The starting design is a 120-residue nanobody that sits against the strands and adjoining loops of YdfZ, a putative selenium delivery protein from Rahnella.

Target sequence: MVNTFTYDRYRNRIGQGTRVMDAETGVTGKIAAFRVQNGSPEELRRENCVELVGQKGLFKPVSLMRLEATTA

Starting nanobody: EVQLVESGGGVVQPGGSLRLSCAASGFTVSDNVMYWYRQAAGIERELIAAISLKGHRRYVDSVKGRFTISRDNSENTMYLQMNSLRAEDTGLYYCATYVRRRGRIFHLYWGQGTLVTVSS

Structure prediction before any mutation:
């Protein structure tokens, strides 16, 4: 099943559950949701639409950097 | 090769100050988001401060107003100025960063840690 996805600062694929770091603030977390789900991955990439688990506010995919997964 | 070396830890009285250093090699401090963590005995490491690519500084509430993160690009070194130290600040202090590897995904690297003991 294809879930909503887009691309980070370096064009890595990111979606719900992907761990990311925001270059502007240093905040890290797992992607919880995208607030705007209509649109191509390219359109979403520039939107202030990413929610991170446990973090206030929204993040832009172009400012995010995909992190290695953690098991803990 | 990526390497982080912390220094500046020691024994200090409550209310005292210490400055920790994190000497970096294998990457440029100003090109990476940099972090300070600490670990008290029996507790998981906790993030206490971060400095972003553009120099935006973030702190957890327990250290706000007392600790200052900074960097010196000419020395490729990050610092943590710790003022008004308290017994609960005792622990092992680590610097950390995420560095981009091939495949464009960032991986976490740590230093060895430097011990801070605040005792009366």
């Amino acid at each position: 099943m294809v879930n909503t996805f887009t691309y980070d600062r370096y064009r890595n694929r990111i979606g719900q559950g992907t761990r990311v770091m925001d270059a502007e603030t240093g905040v890290t977390g797992k992607i919880a949701a995208f607030r705007v789900q209509n649109g191509s991955p390219e359109e979403l990439r520039r939107e202030n639409c990413v929610e991170l688990v446990g973090q206030k506010g929204l993040f832009k995919p172009v400012s995010l950097m995909r992190l290695e997964a953690t098991t803990a | 090769e990526v390497q982080l070396v912390e220094s500046g830890g020691g024994v200090v009285q409550p209310g005292g100050s210490l400055r920790l250093s994190c000497a970096a090699s294998g990457f440029t401090v100003s090109d990476n988001v940099m972090y300070w963590y600490r670990q008290a005995a029996g507790i998981e490491r906790e993030l206490i401060a971060a400095i972003s690519l553009k120099g935006h500084r973030r702190y957890v509430d327990s250290v706000k107003g007392r600790f200052t993160i900074s960097r010196d690009n000419s020395e490729n070194t990050m610092y943590l100025q710790m003022n008004s130290l308290r017994a609960e600040d005792t622990g092992l202090y680590y610097c950390a960063t995420y560095v981009r590897r091939r495949g464009r995904i960032f991986h976490l690297y740590w230093g060895q840690g430097t011990l801070v003991t605040v005792s009366s």

Numbering runs sequentially along each chain rather than by an antibody scheme. CDR1 rests on target Met21 and Gly26, CDR2 follows the target from Ala23 to Val27, and CDR3 covers target Tyr10, Asn12, Met21 and the stretch from Met65 to Glu68. All structures and changes in binding described here are computational predictions, with no laboratory measurement behind them. Every substitution is in the nanobody, and each mutant is built on the best design so far and compared with it.

With tyrosine in place of Ser52, the first mutant comes out far behind in the prediction. This CDR2 serine hydrogen-bonds to the backbone of target Glu24 and lies against Thr25. The mutant cannot be placed reliably, perhaps because a ring has no room so near that loop.

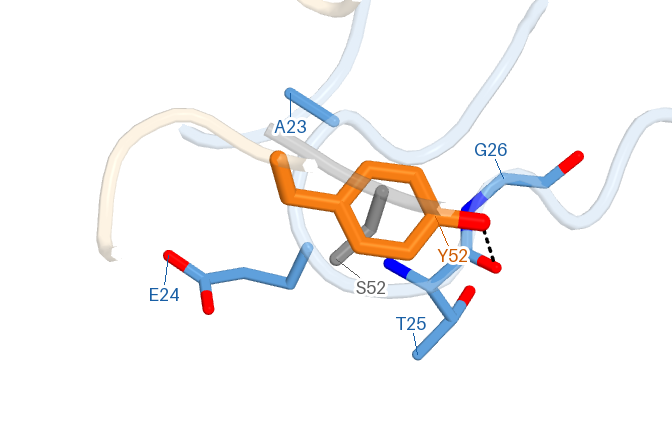
Tyrosine (new side chain, orange) in place of Ser52 (old side chain, gray), beside target Ala23 to Gly26 (blue). Dashes in these pictures mark polar contacts in a single prediction; some don't hold up in repeat predictions, and the text doesn't count them.

Glycine in place of Val33, with tyrosine in place of Gly103, comes out behind. In CDR1, Val33 leans on target Met21, whereas Gly33 makes a backbone hydrogen bond to target Tyr10 in a different pose. In CDR3, Gly103 grazes target Asn12, and Tyr103 finds no lasting partner. Lost hydrophobic contact may contribute.

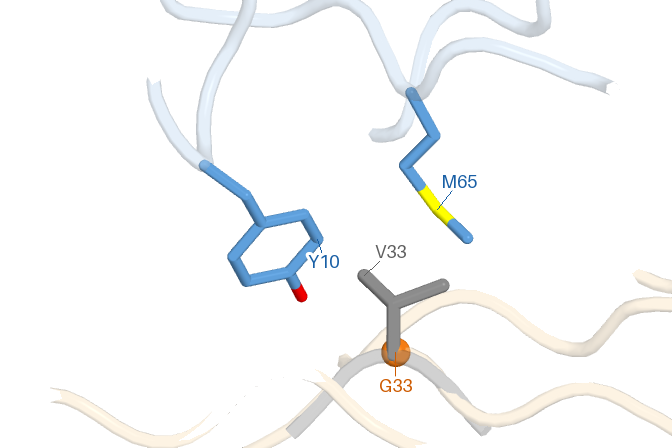
Glycine in place of Val33 near target Tyr10 and Met65, with the old binder overlaid on the new pose.

A CDR3 mutant with threonine in place of Arg104 and phenylalanine in place of Ile105 falls behind in the prediction. Thr104 gives up the arginine's contact with target Tyr10 and its backbone hydrogen bond to Asn12. Phe105 still covers target Arg66 to Glu68 and adds Asn12, but binder Leu108 loses its backbone bond to Glu68. The added packing apparently cannot offset these losses.

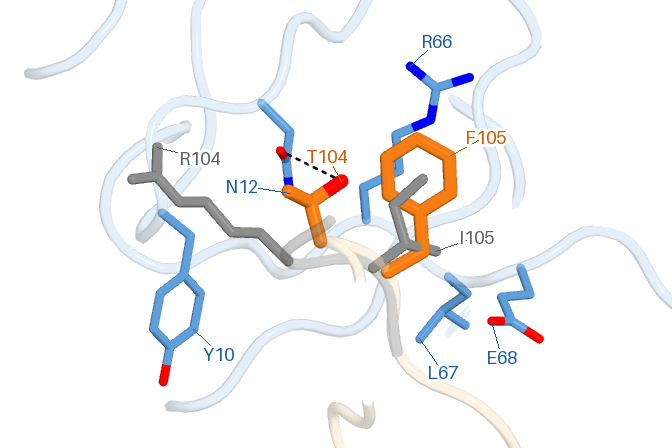
Threonine in place of Arg104 and phenylalanine in place of Ile105, with target Tyr10, Asn12 and Arg66 to Glu68.

Glycine in place of Tyr98 leaves the design far behind. The CDR3 ring spans target Met21 and Leu67, and without it no dependable pose emerges, suggesting that it anchors the nanobody on these hydrophobic residues.

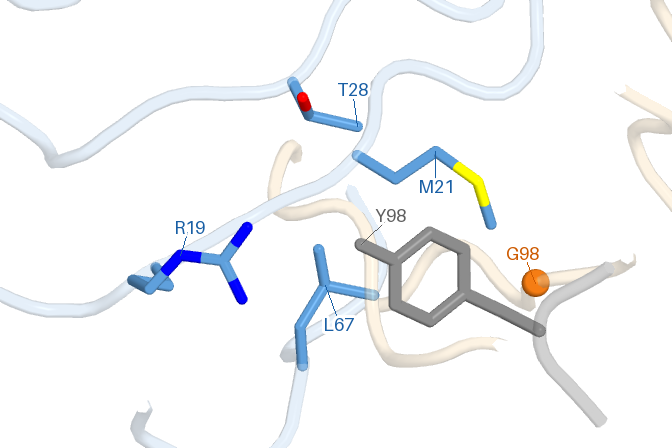
Glycine in place of Tyr98, overlaid on the earlier pose, with target Arg19, Met21, Thr28 and Leu67.

Lysine in place of Leu108 comes out ahead in the prediction and is carried forward. Both residues at this CDR3 position hydrogen-bond to target Glu68 through their backbone, so the contacts do not explain the gain. A positive charge near the glutamate may help, although no salt bridge appears.

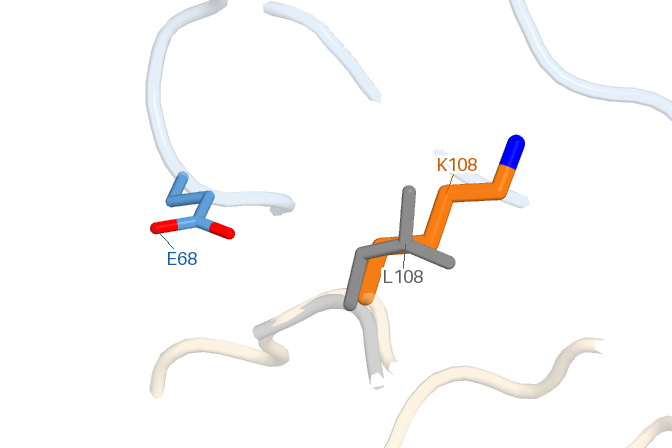
Lysine in place of Leu108, beside target Glu68.

Pairing methionine in place of Leu53 with glutamate in place of Arg58 puts the mutant behind. The nanobody adopts another pose, in which Met53 keeps the leucine's contact with target Ala23, bonds to its backbone and reaches Glu24. Glu58 trades the arginine's hydrogen bond to the target Thr25 backbone for a salt bridge with Arg19 and contact with Met21 and Thr28. New CDR2 contacts thus need not mean a better fit overall.

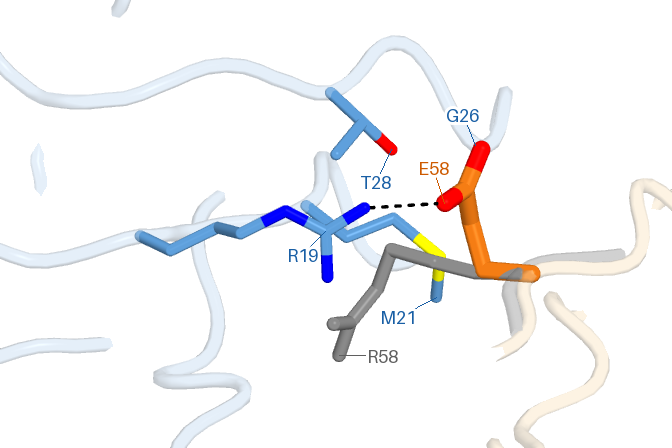
Glutamate in place of Arg58 near target Arg19, Met21, Gly26 and Thr28, with the old binder overlaid on the new pose.

The mutant with lysine in place of Tyr98 and tyrosine in place of Ile105 comes out far behind. Beforehand, Tyr98 meets target Met21, Thr28 and Leu67, and Ile105 lies along Arg66 to Glu68; afterwards, the pose is uncertain. Losing the ring at 98 could be enough, as the glycine mutant suggests, though Tyr105 may contribute.

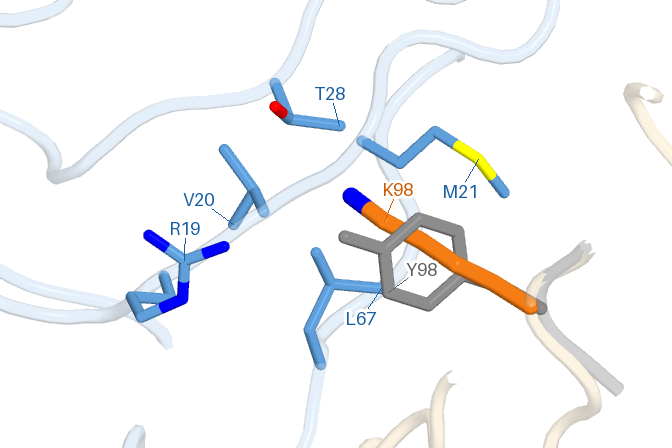
Lysine in place of Tyr98, overlaid on the earlier pose, with target Arg19 to Met21, Thr28 and Leu67.

Glycine in place of Ser52 and asparagine in place of His56 together come out ahead in the prediction. Gly52 surrenders the serine's hydrogen bond and only brushes target Ala23 and Glu24, while Asn56 hydrogen-bonds to Glu24, which the histidine scarcely reached. Binder Val33 also gains contact with target Ala23. Smaller residues may let the target loop settle closer, but neither can be credited alone. Both join Lys108 in the best design so far.

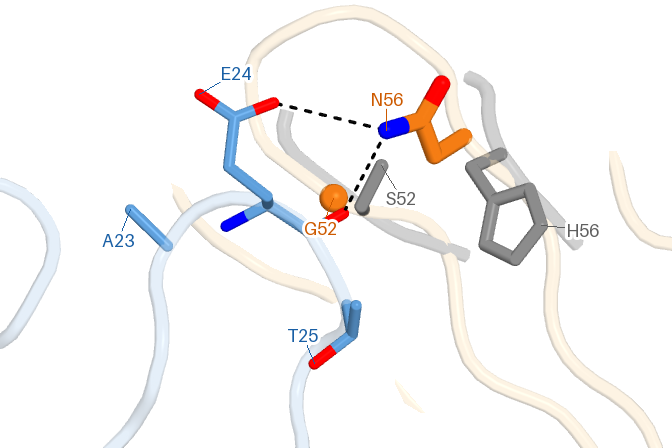
Glycine in place of Ser52 and asparagine in place of His56, beside target Ala23 to Thr25.

With valine in place of Gly52 and asparagine in place of Lys108, the design lands far behind. Valine presses on target Met21 and Ala23 to Gly26, and the pose shifts. Binder Val33 and Tyr35 move from target Met21 to Met65, leaving Met21 to binder Ala50, and hydrogen bonds from binder positions 35 and 108 disappear. As with tyrosine, bulk at 52 seems poorly tolerated.

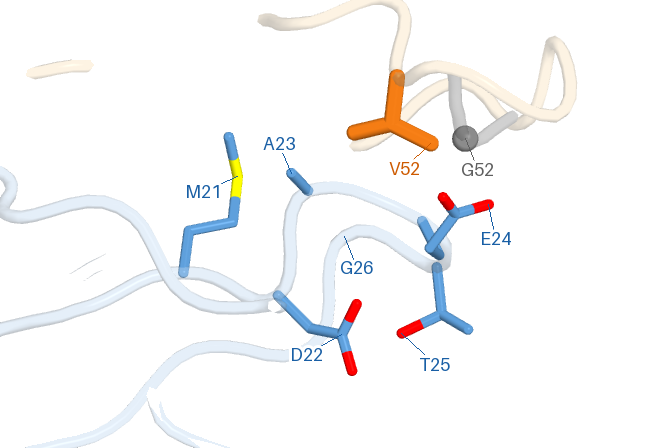
Valine in place of Gly52, with target Met21 to Gly26.

Asparagine in place of Phe106 comes out behind in the prediction. This CDR3 position keeps its backbone pairing with target Arg66 and Glu68, but no longer covers Tyr10 and Met65. Asn106 adds a hydrogen bond to the Arg66 backbone and touches Leu67, while binder Tyr98 bonds to target Arg19. The ring's packing appears to be worth more than these additions.

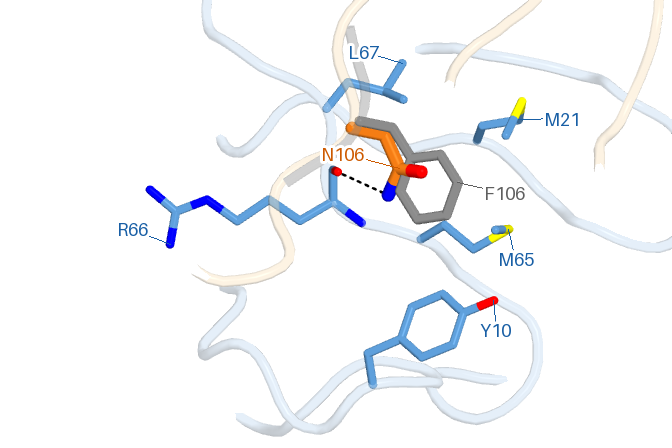
Asparagine in place of Phe106, with target Tyr10, Met21 and Met65 to Leu67.

Combining tyrosine in place of Arg58 with methionine in place of Phe106 sets the mutant far behind. Arg58 contacts target Val27 and hydrogen-bonds to the Thr25 backbone, while Phe106 rests on target Tyr10 and Met65. Disturbing both regions may be too much, but the mutant has no trustworthy pose from which to judge.

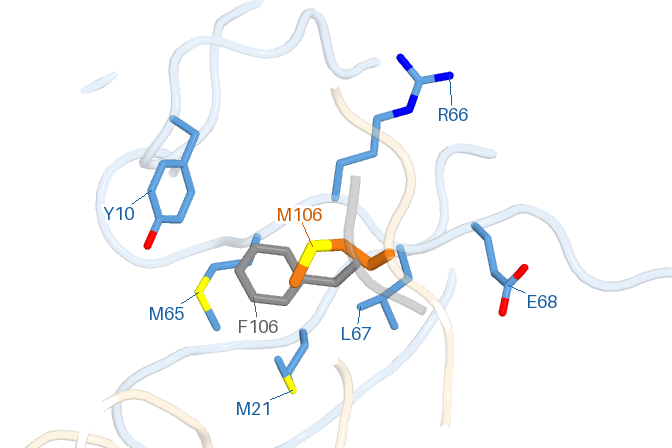
Methionine in place of Phe106, overlaid on the earlier pose, with target Tyr10, Met21 and Met65 to Glu68.

Tryptophan in place of Tyr35 comes out far behind in the prediction. Either CDR1 ring lies on target Met21 and Gly26 and hydrogen-bonds to the Gly26 backbone, and binder Tyr98 gains a bond to target Arg19. The contacts leave the result unexplained, though the larger ring may fit awkwardly.

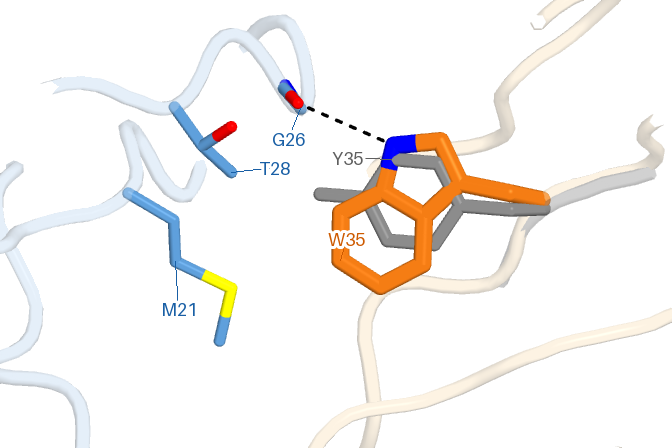
Tryptophan in place of Tyr35, with target Met21, Gly26 and Thr28.

A mutant carrying isoleucine in place of Val33 and phenylalanine in place of Arg100 ends up far behind. Ile33 extends the valine's reach from target Met21 and Ala23 to Gly26 and Met65, and Phe100 in CDR3 meets target Tyr10 as the arginine did. Binder Phe106 gains target Met21, but binder Lys54 loses its contact and salt bridge with target Glu24. That loss may outweigh the extra hydrophobic packing.

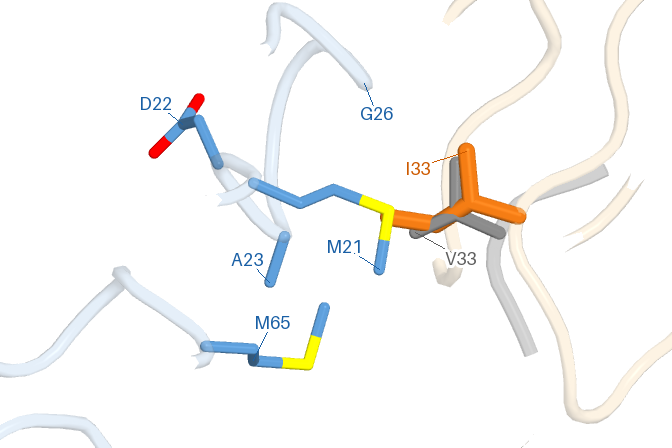
Isoleucine in place of Val33, with target Met21 to Ala23, Gly26 and Met65.

The prediction puts glycine in place of Arg102, together with tyrosine in place of His107, ahead. Neither residue at 102 engages the target consistently, and Tyr107 stays against target Glu68 without the histidine's hydrogen bond. The contacts offer no clear reason, although glycine might ease the bend of CDR3. Both substitutions enter the best design so far.

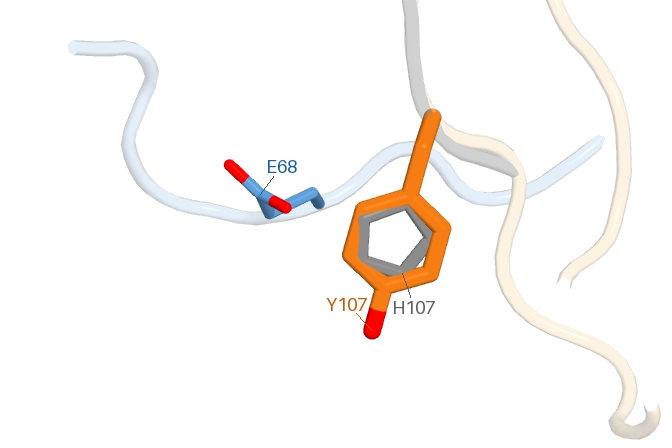
Tyrosine in place of His107, beside target Glu68.

Tyrosine in place of Phe106, with arginine in place of Tyr107, comes out far behind. Tyr106 retains the phenylalanine's contacts, adds target Leu67 and hydrogen-bonds to Tyr10, while Arg107 adds a salt bridge to the existing contact with target Glu68. Binder Arg104 loses its bond to the target Arg11 backbone, which hardly explains so large a setback. Burying the new polar groups may cost more than their bonds return.

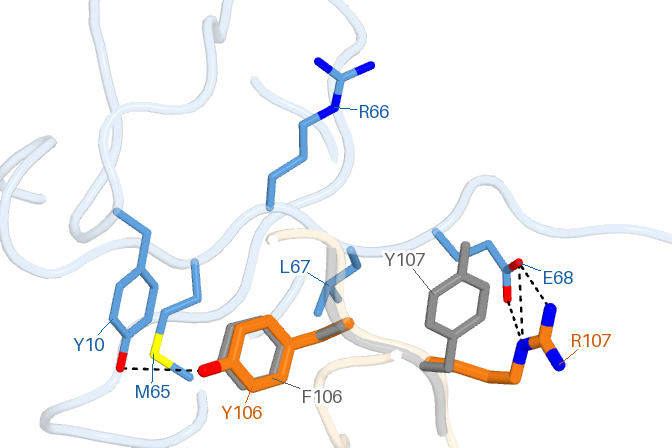
Tyrosine in place of Phe106 and arginine in place of Tyr107, with target Tyr10 and Met65 to Glu68.

With tryptophan in place of Tyr98 and threonine in place of Ile105, the mutant falls far behind in the prediction. Trp98 keeps target Met21 and Leu67 but loses Thr28, and Thr105 keeps target Arg66 and Glu68 but loses Leu67. Binder Arg104 also releases the target Tyr10 backbone. A mismatched ring, a less hydrophobic residue at 105, or both could be responsible.

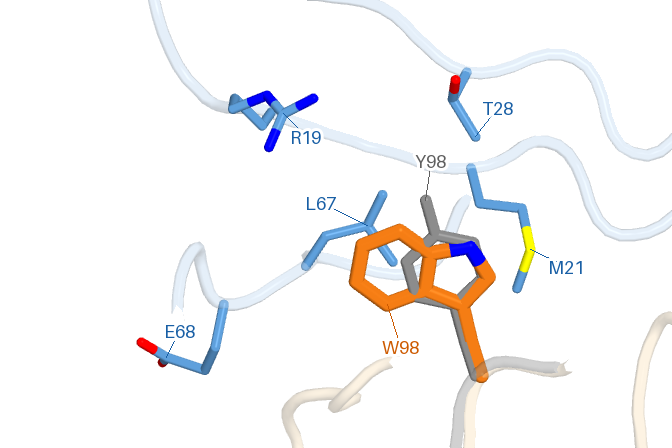
Tryptophan in place of Tyr98, with target Arg19, Met21, Thr28, Leu67 and Glu68.

Tyrosine in place of Asn56 and histidine in place of Tyr107 come out about level with the best design so far, and are not kept. In these models, either residue at 56 only skims target Glu24. His107 and the Lys108 backbone hydrogen-bond to target Glu68, and binder Arg58 to the target Gly26 backbone, while binder Tyr98 loses target Thr28. Both positions seem tolerant, unless opposing effects cancel.

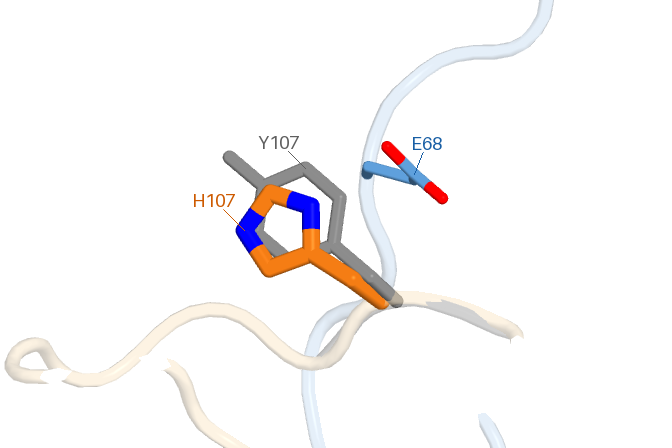
Histidine in place of Tyr107, beside target Glu68.

The best design overall carries Gly52, Asn56, Gly102, Tyr107 and Lys108. It comes out far ahead of the start in the prediction, with a confidently modelled interface.

Final nanobody: EVQLVESGGGVVQPGGSLRLSCAASGFTVSDNVMYWYRQAAGIERELIAAIGLKGNRRYVDSVKGRFTISRDNSENTMYLQMNSLRAEDTGLYYCATYVRRGGRIFYKYWGQGTLVTVSS

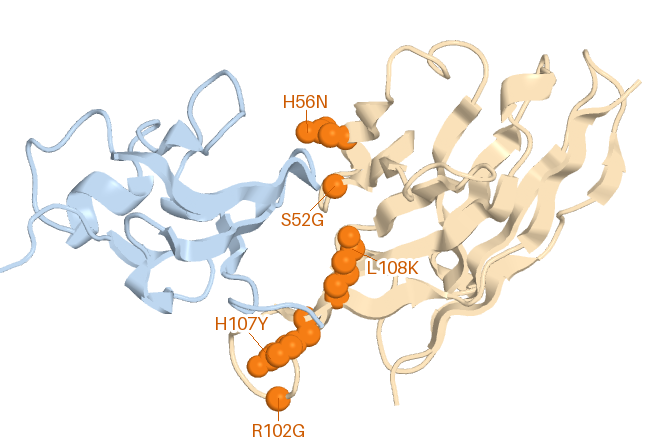
The final complex, with the target pale blue, the binder pale orange and side chains that differ from the start as orange spheres.

The predictions favor a binder that covers target Met21, Met65, Leu67 and Tyr10 with closely sized aromatic and hydrophobic side chains. Single substitutions support tyrosine at binder positions 35 and 98 and phenylalanine at 106, whose backbone also pairs with target Arg66 and Glu68. Paired substitutions point less directly to valine at 33 and isoleucine at 105. Around this core, the favored binder keeps position 52 small beside the target loop and offers basic side chains: Lys54 to target Glu24, Arg58 along Val27, and Arg100 and Arg104 against Tyr10, with Arg104 hydrogen-bonding along Tyr10 to Asn12. Lysine is preferred to leucine at 108, while 56 and 107 appear to allow some choice. The predictions argue against bulk at 52, against removing or enlarging the core rings, and against trading their fit for extra hydrogen bonds or salt bridges.